The target is a phage-related protein from Legionella: MYLRKILTAVFYRKPNGIEPVRAWLKLLSKSDKKIIGEDIREVEYHWPIGMPKVKYLDKKLWEVRSDVTENKTARIFFTTDKNNMILLHGLFKKSRKTPPKDLEIAHERKDNALKSGGG

The starting binder is a nanobody, numbered sequentially along its chain: EVQLQASGGGLVQAGGSLRLSCAASGSLNDFTFMAWYRQSPGKERELVAKSDGDSTFYADSVKGRFTISNDAAKNTVDLQMNSLKPEDTAVYYCNAIIFRKDDDDNSQEDVWGQGTQVTVSS

All structures and changes in binding described here are computed predictions, not measurements.

## Candidate 1: position 56

Q: Thr56, in the binder's CDR2, hydrogen bonds through its backbone to target Asn83. How does Thr56 to Leu alter recognition of the target?

A: Predicted recognition is essentially unchanged, so the starting design stays. Leucine keeps the bond, which needs no particular side chain, though binder Lys101 slips off target Tyr56.

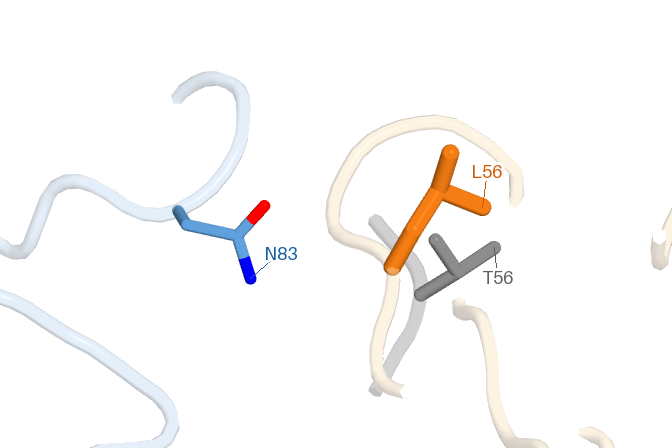
Thr56 to Leu beside target Asn83, with the old side chain gray, the new one orange and the target's residues blue. Throughout, dashed lines are the polar contacts of just the one model drawn; only those that persist from model to model count as bonds in the text.

## Candidate 2: positions 31, 33 and 100

Q: In CDR1, Phe31 rests against target Tyr56 and Trp62, and Phe33 against Trp47 and Pro48. Arg100 in CDR3 only grazes target Tyr56. Can I order Phe31 to Leu, Phe33 to Leu and Arg100 to Trp without worrying about losing binding?

A: No, binding is predicted to drop, and we keep the starting design. The variant has no reliable modelled placement on the target. Leucines may cover this aromatic surface less well, but the three replacements cannot be judged separately.

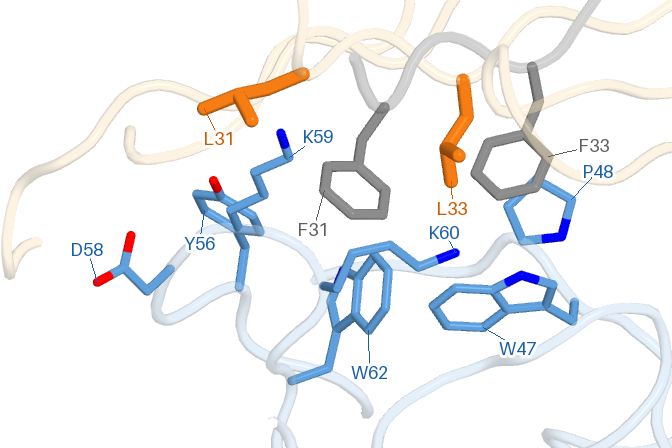
Phe31 to Leu and Phe33 to Leu, near target Trp47, Pro48, Tyr56 and Trp62.

## Candidate 3: positions 57 and 104

Q: Phe57 in CDR2 lies against target Arg4 and Ile6, while Asp104 in CDR3 has no consistent partner. Do Phe57 to His and Asp104 to Gly make a stronger binder than the best design so far?

A: No, a weaker one by prediction, so both are dropped. How it would dock is uncertain. Polar histidine may suit the greasy Ile6 poorly, or glycine may loosen CDR3.

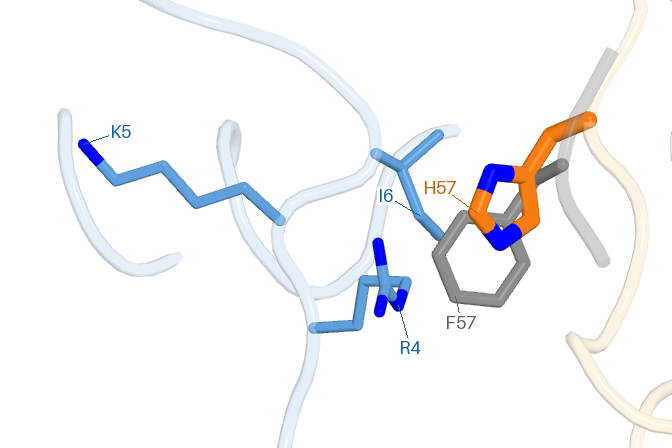
Phe57 to His, near target Arg4, Lys5 and Ile6.

## Candidate 4: positions 33 and 103

Q: Phe33 sits on target Trp47 and Pro48, and Asp103 in CDR3 makes no lasting contact. What is the expected affinity change for Phe33 to Tyr with Asp103 to Ala?

A: None to speak of, and neither is kept. Tyrosine covers the same target residues, probably because it preserves the ring, and alanine finds no steady partner either.

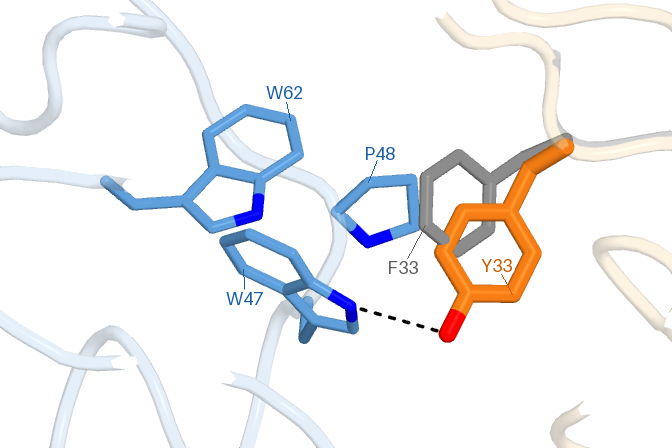
Phe33 to Tyr, with target Trp47, Pro48 and Trp62.

## Candidate 5: positions 104 and 106

Q: In CDR3, Asp104 holds nothing steadily and Asn106 just brushes target Met51. How do Asp104 to Ser and Asn106 to Thr change binding?

A: They leave predicted binding about as is, and the starting design remains. Ser104 skims target Lys55 and Lys97, Thr106 settles against Lys55 and Tyr56, and binder Lys101 gains a hydrogen bond to target Leu57's backbone. New contacts need not add up to a benefit.

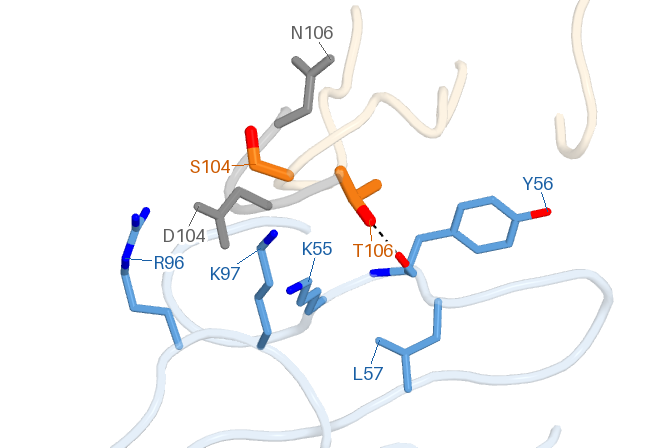
Asn106 to Thr and Asp104 to Ser, near target Lys55, Tyr56, Leu57 and Lys97.

## Candidate 6: position 31

Q: Phe31 leans on target Tyr56 and Trp62. How does Phe31 to Glu alter recognition?

A: Predicted recognition improves greatly, making this the best design so far. Glutamate still lies against both rings and adds a hydrogen bond to the backbone of target Lys60. Binder Phe33 now reaches Trp62 as well, while binder Thr56 loses its bond to Asn83. Glutamate plausibly suits this spot because its carbon stem can touch the rings while its acidic tip sits near target Lys59 and Lys60.

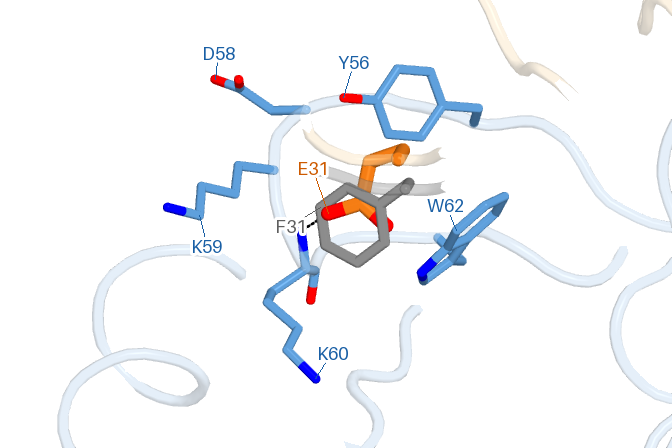
Phe31 to Glu, among target Tyr56, Lys59, Lys60 and Trp62.

## Candidate 7: position 105

Q: In the design carrying Glu31, Asp105 of CDR3 touches target Met51 and forms a salt bridge with Arg65. Can I order Asp105 to Pro without risking binding?

A: No, binding is expected to fall, so aspartate stays. Proline loses the salt bridge and makes only glancing contact with Met51. The missing charge is a likely cause, though proline also restricts the loop's shape.

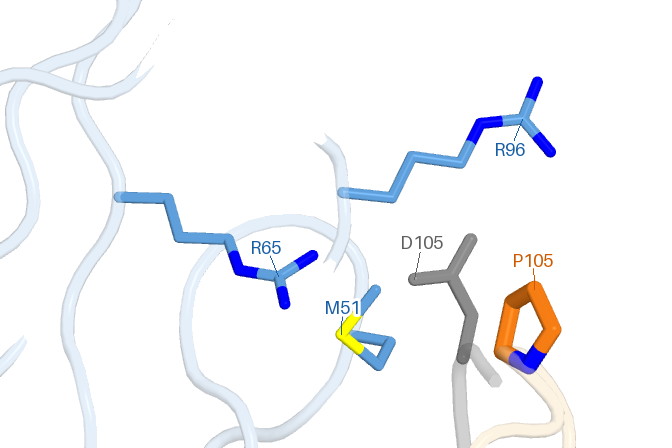
Asp105 to Pro, near target Met51, Arg65 and Arg96.

## Candidate 8: positions 55, 100 and 106

Q: Ser55 in CDR2 contacts target Lys82, Arg100 grazes target Tyr56, and Asn106 now hydrogen bonds to that tyrosine's backbone. Do Ser55 to Phe, Arg100 to Tyr and Asn106 to Gly give a stronger binder?

A: Yes, it is predicted to be stronger, and all three carry forward. Phe55 spreads across target Ile6, Trp47, Lys82 and Asn83. Binder Asp54 now meets Lys82 and hydrogen bonds to its backbone, and binder Thr56 regains its bond to Asn83. Tyr100 and Gly106 touch the target only lightly. Burying nonpolar surface under the new ring is an appealing explanation, but no replacement is tested alone.

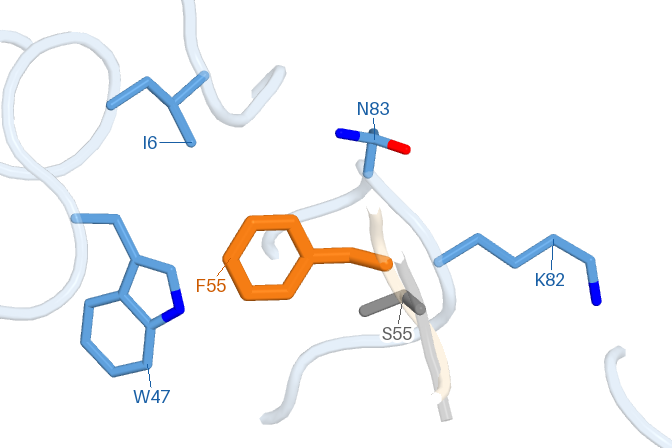
Ser55 to Phe, with target Ile6, Trp47, Lys82 and Asn83.

## Candidate 9: positions 33, 50 and 99

Q: Phe33 covers target Trp47, Pro48 and Trp62, and Lys50 in CDR2 hydrogen bonds to Trp47's backbone. Phe99 in CDR3 nestles among target Pro48, Ile49, Gly50, Tyr56 and Trp62. What affinity change is expected from Phe33 to Val, Lys50 to Tyr and Phe99 to Tyr?

A: A large predicted decrease, so none is adopted. Val33 reaches only Pro48. Tyr50 lies against Ile6, Trp47 and Pro48 but lacks the lysine's bond. Tyr99 hydrogen bonds to Ile49's backbone yet gives up Pro48, Gly50 and Trp62, and binder Glu31 lets go of Lys60 and Trp62. New contacts elsewhere apparently cannot make up for a disturbed aromatic core.

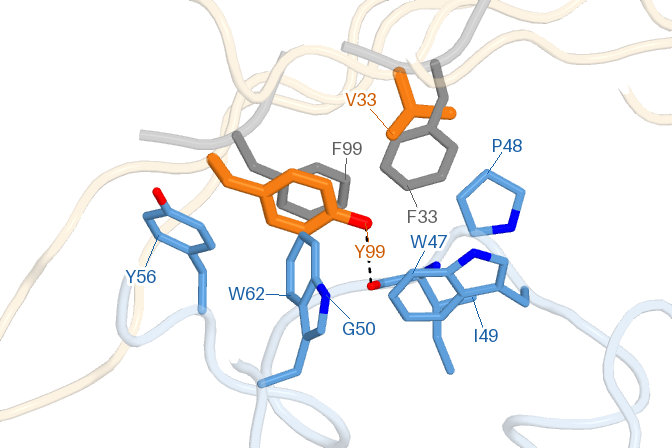
Phe99 to Tyr and Phe33 to Val, around target Trp47, Pro48, Ile49, Tyr56 and Trp62.

## Candidate 10: positions 33 and 55

Q: Phe33 and Phe55 share target Trp47, with the first also on Pro48 and Trp62 and the second on Ile6, Lys82 and Asn83. How do Phe33 to Met and Phe55 to Thr change binding?

A: They badly erode predicted binding and are discarded. No dependable bound arrangement emerges. Removing both rings probably strips the packing around Trp47, though either replacement could dominate.

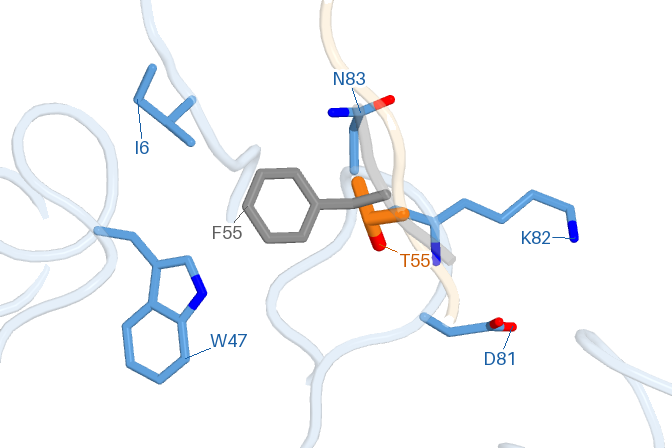
Phe55 to Thr, near target Ile6, Trp47, Lys82 and Asn83.

## Candidate 11: position 56

Q: Thr56, now next to Phe55 in the binder, bonds through its backbone to target Asn83. How does Thr56 to Leu alter recognition in this setting?

A: Again, predicted recognition hardly moves, and candidate 8 remains the best design so far. The backbone bond survives, and the side chain seems to contribute little.

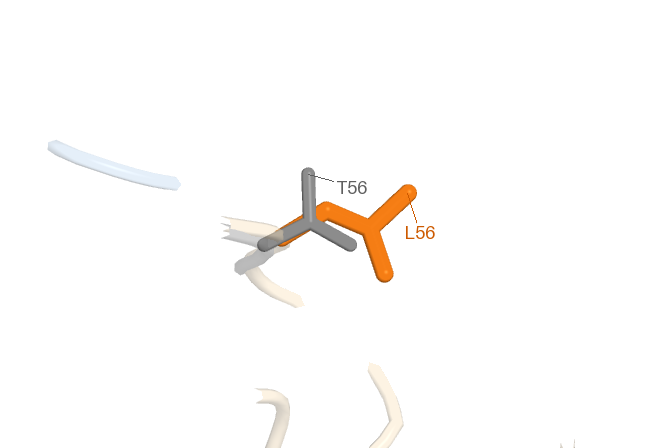
Thr56 to Leu, with no target residue close enough to be drawn.

## Candidate 12: positions 56 and 57

Q: Thr56 has its backbone bond to target Asn83, and Phe57 rests on target Arg4 and Ile6. Can I safely order Thr56 to Leu together with Phe57 to Val?

A: Yes, binding is predicted to improve, and this becomes the best design so far. Leu56 keeps the bond, and Val57 touches just Ile6. Binder Phe55 trades target Lys82 for Leu7, and binder Gln108 meets target Gly50. Since Leu56 alone made no difference, the valine, alone or with Leu56, likely explains the gain. A smaller, still nonpolar side chain may let CDR2 settle more snugly.

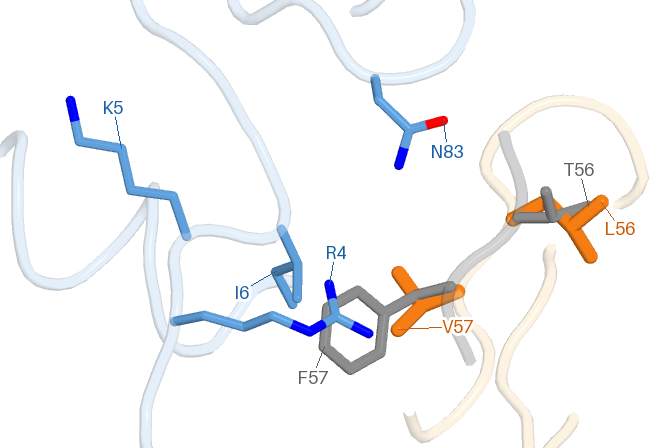
Phe57 to Val and Thr56 to Leu, near target Arg4, Ile6 and Asn83.

## Candidate 13: positions 33 and 55

Q: Phe33 contacts target Trp47, Pro48 and Trp62, while Phe55 now spans Ile6, Leu7, Trp47 and Asn83. Do Phe33 to Trp and Phe55 to Ser make a stronger binder?

A: No, it is computed to be much weaker, and both phenylalanines stay. The variant cannot be placed with any certainty. Serine served at 55 in the starting design, so tryptophan may be too bulky at 33, or the binder may have come to rely on Phe55.

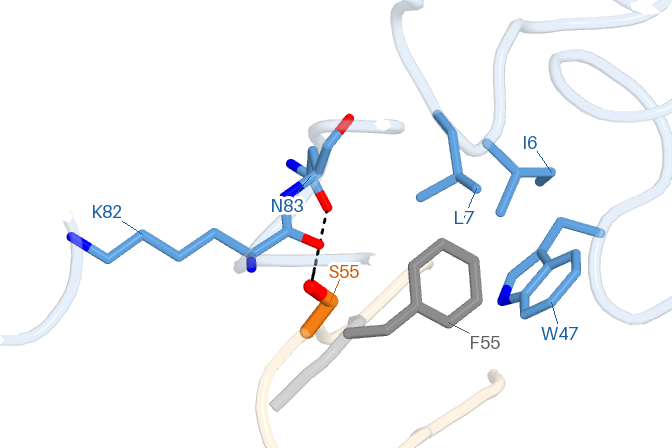
Phe55 to Ser, near target Ile6, Leu7, Trp47 and Asn83.

## Candidate 14: positions 31, 101 and 105

Q: Glu31 lies against target Tyr56 and Trp62. Lys101 in CDR3 runs along target Tyr56 and Leu57 and pairs with Asp58, while Asp105 now pairs with target Arg96. What affinity change is expected from Glu31 to Leu, Lys101 to Phe and Asp105 to Tyr?

A: A steep predicted decrease, so candidate 12 stands. The modelling yields no trustworthy complex. Each replacement removes a charge, and the loss of the salt bridges is a plausible cause, though blame cannot be divided.

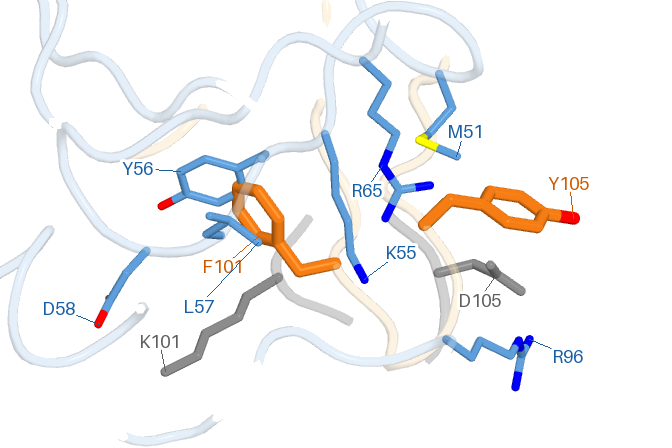
Lys101 to Phe and Asp105 to Tyr, with the variant laid onto the earlier design's pose, near target Tyr56, Asp58, Arg65 and Arg96.

## Candidate 15: positions 50 and 54

Q: Lys50 hydrogen bonds to target Trp47's backbone and touches Pro48. Asp54 in CDR2 sits near the like-charged target Asp81, forms a salt bridge with Lys60, and both touches Lys82 and bonds to its backbone. How do Lys50 to Ile and Asp54 to Trp change binding?

A: Predicted binding suffers heavily, and neither is kept. Ile50 retains only Pro48, and Trp54 merely skims the two lysines. The lost polar links seem to outweigh both the relief of repulsion from Asp81 and a new backbone bond from binder Asp103 to target Lys55.

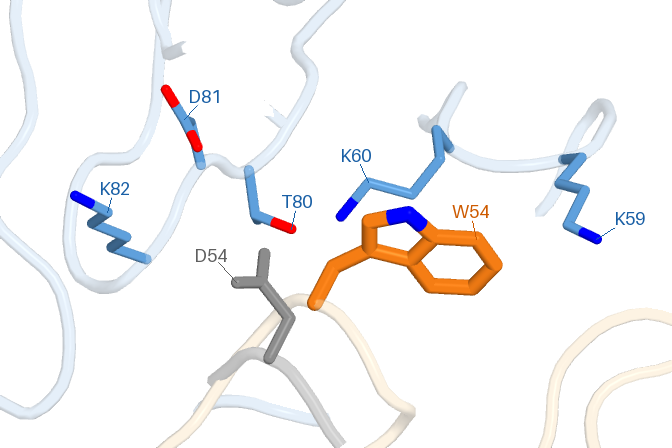
Asp54 to Trp, near target Lys60, Asp81 and Lys82.

## Candidate 16: position 103

Q: Asp103 still has no regular partner on the target. How does Asp103 to Gly alter recognition?

A: Predicted recognition stays about level, so aspartate remains. Glycine makes no steady contact either, suggesting that this position matters little to the interface.

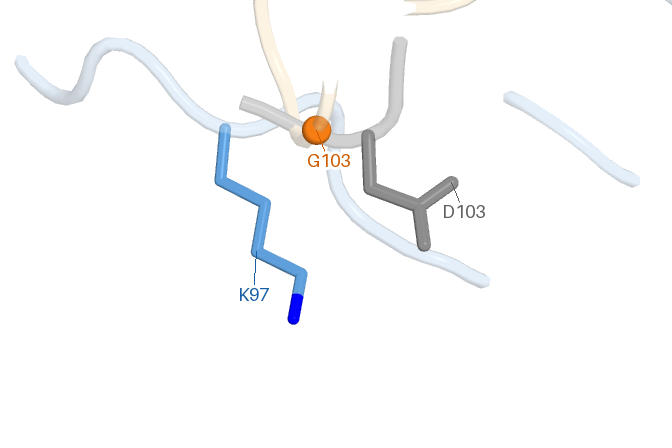
Asp103 to Gly, with target Lys97.

## Candidate 17: position 104

Q: Asp104 now forms a salt bridge with target Lys97 and a hydrogen bond from its backbone to target Lys55. Can I order Asp104 to Glu without losing binding?

A: Yes, predicted binding holds steady, though the best design so far keeps its place. Glutamate preserves the backbone bond, rests against Lys97 and pairs with target Arg96 instead, apparently an even trade.

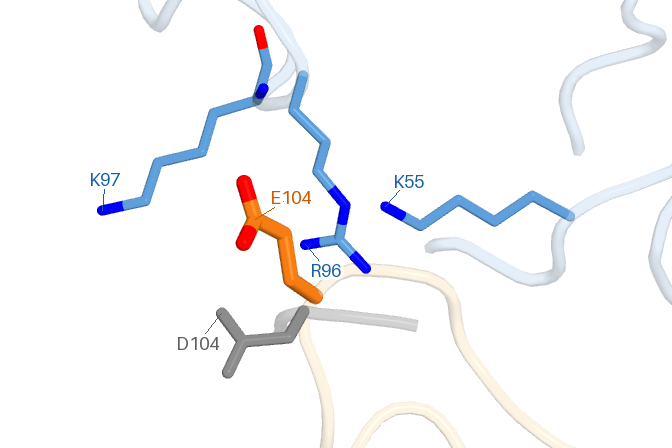
Asp104 to Glu, with target Lys55, Arg96 and Lys97.

## What the predictions favor

The best design overall is candidate 12: EVQLQASGGGLVQAGGSLRLSCAASGSLNDETFMAWYRQSPGKERELVAKSDGDFLVYADSVKGRFTISNDAAKNTVDLQMNSLKPEDTAVYYCNAIIFYKDDDDGSQEDVWGQGTQVTVSS

It carries Phe31 to Glu, Ser55 to Phe, Thr56 to Leu, Phe57 to Val, Arg100 to Tyr and Asn106 to Gly. Its predicted binding is far better than the starting design's, with moderate confidence in the modelled interface.

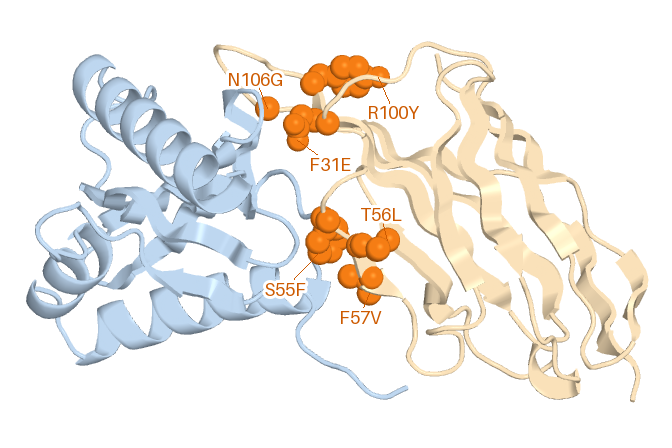
The whole final complex, with the target pale blue, the binder pale orange and side chains that differ from the start as orange spheres.

The predictions favor a nonpolar core over target Trp47, Pro48, Tyr56 and Trp62, supplied by binder Phe33 and Phe99, with tyrosine tolerated at 33. Beside it, they favor a ring at binder position 55 and a compact nonpolar residue at 57, both against target Ile6.

Around that core, they favor charged side chains. Glutamate at binder position 31 is the clearest single gain. Binder Asp54 pairs with target Lys60, Lys101 with Asp58, and Asp105 with a nearby arginine, while binder Lys50 bonds to target Trp47's backbone. Binder Asp30 and Asp60 also pair with target Lys59 and Arg4, but are never varied. Binder positions 56, 103 and 104 have some latitude.

The changes to avoid are proline at binder position 105, shrinking the core rings, and swapping the paired charges for hydrophobic bulk, though the last two warnings rest on replacements made in groups.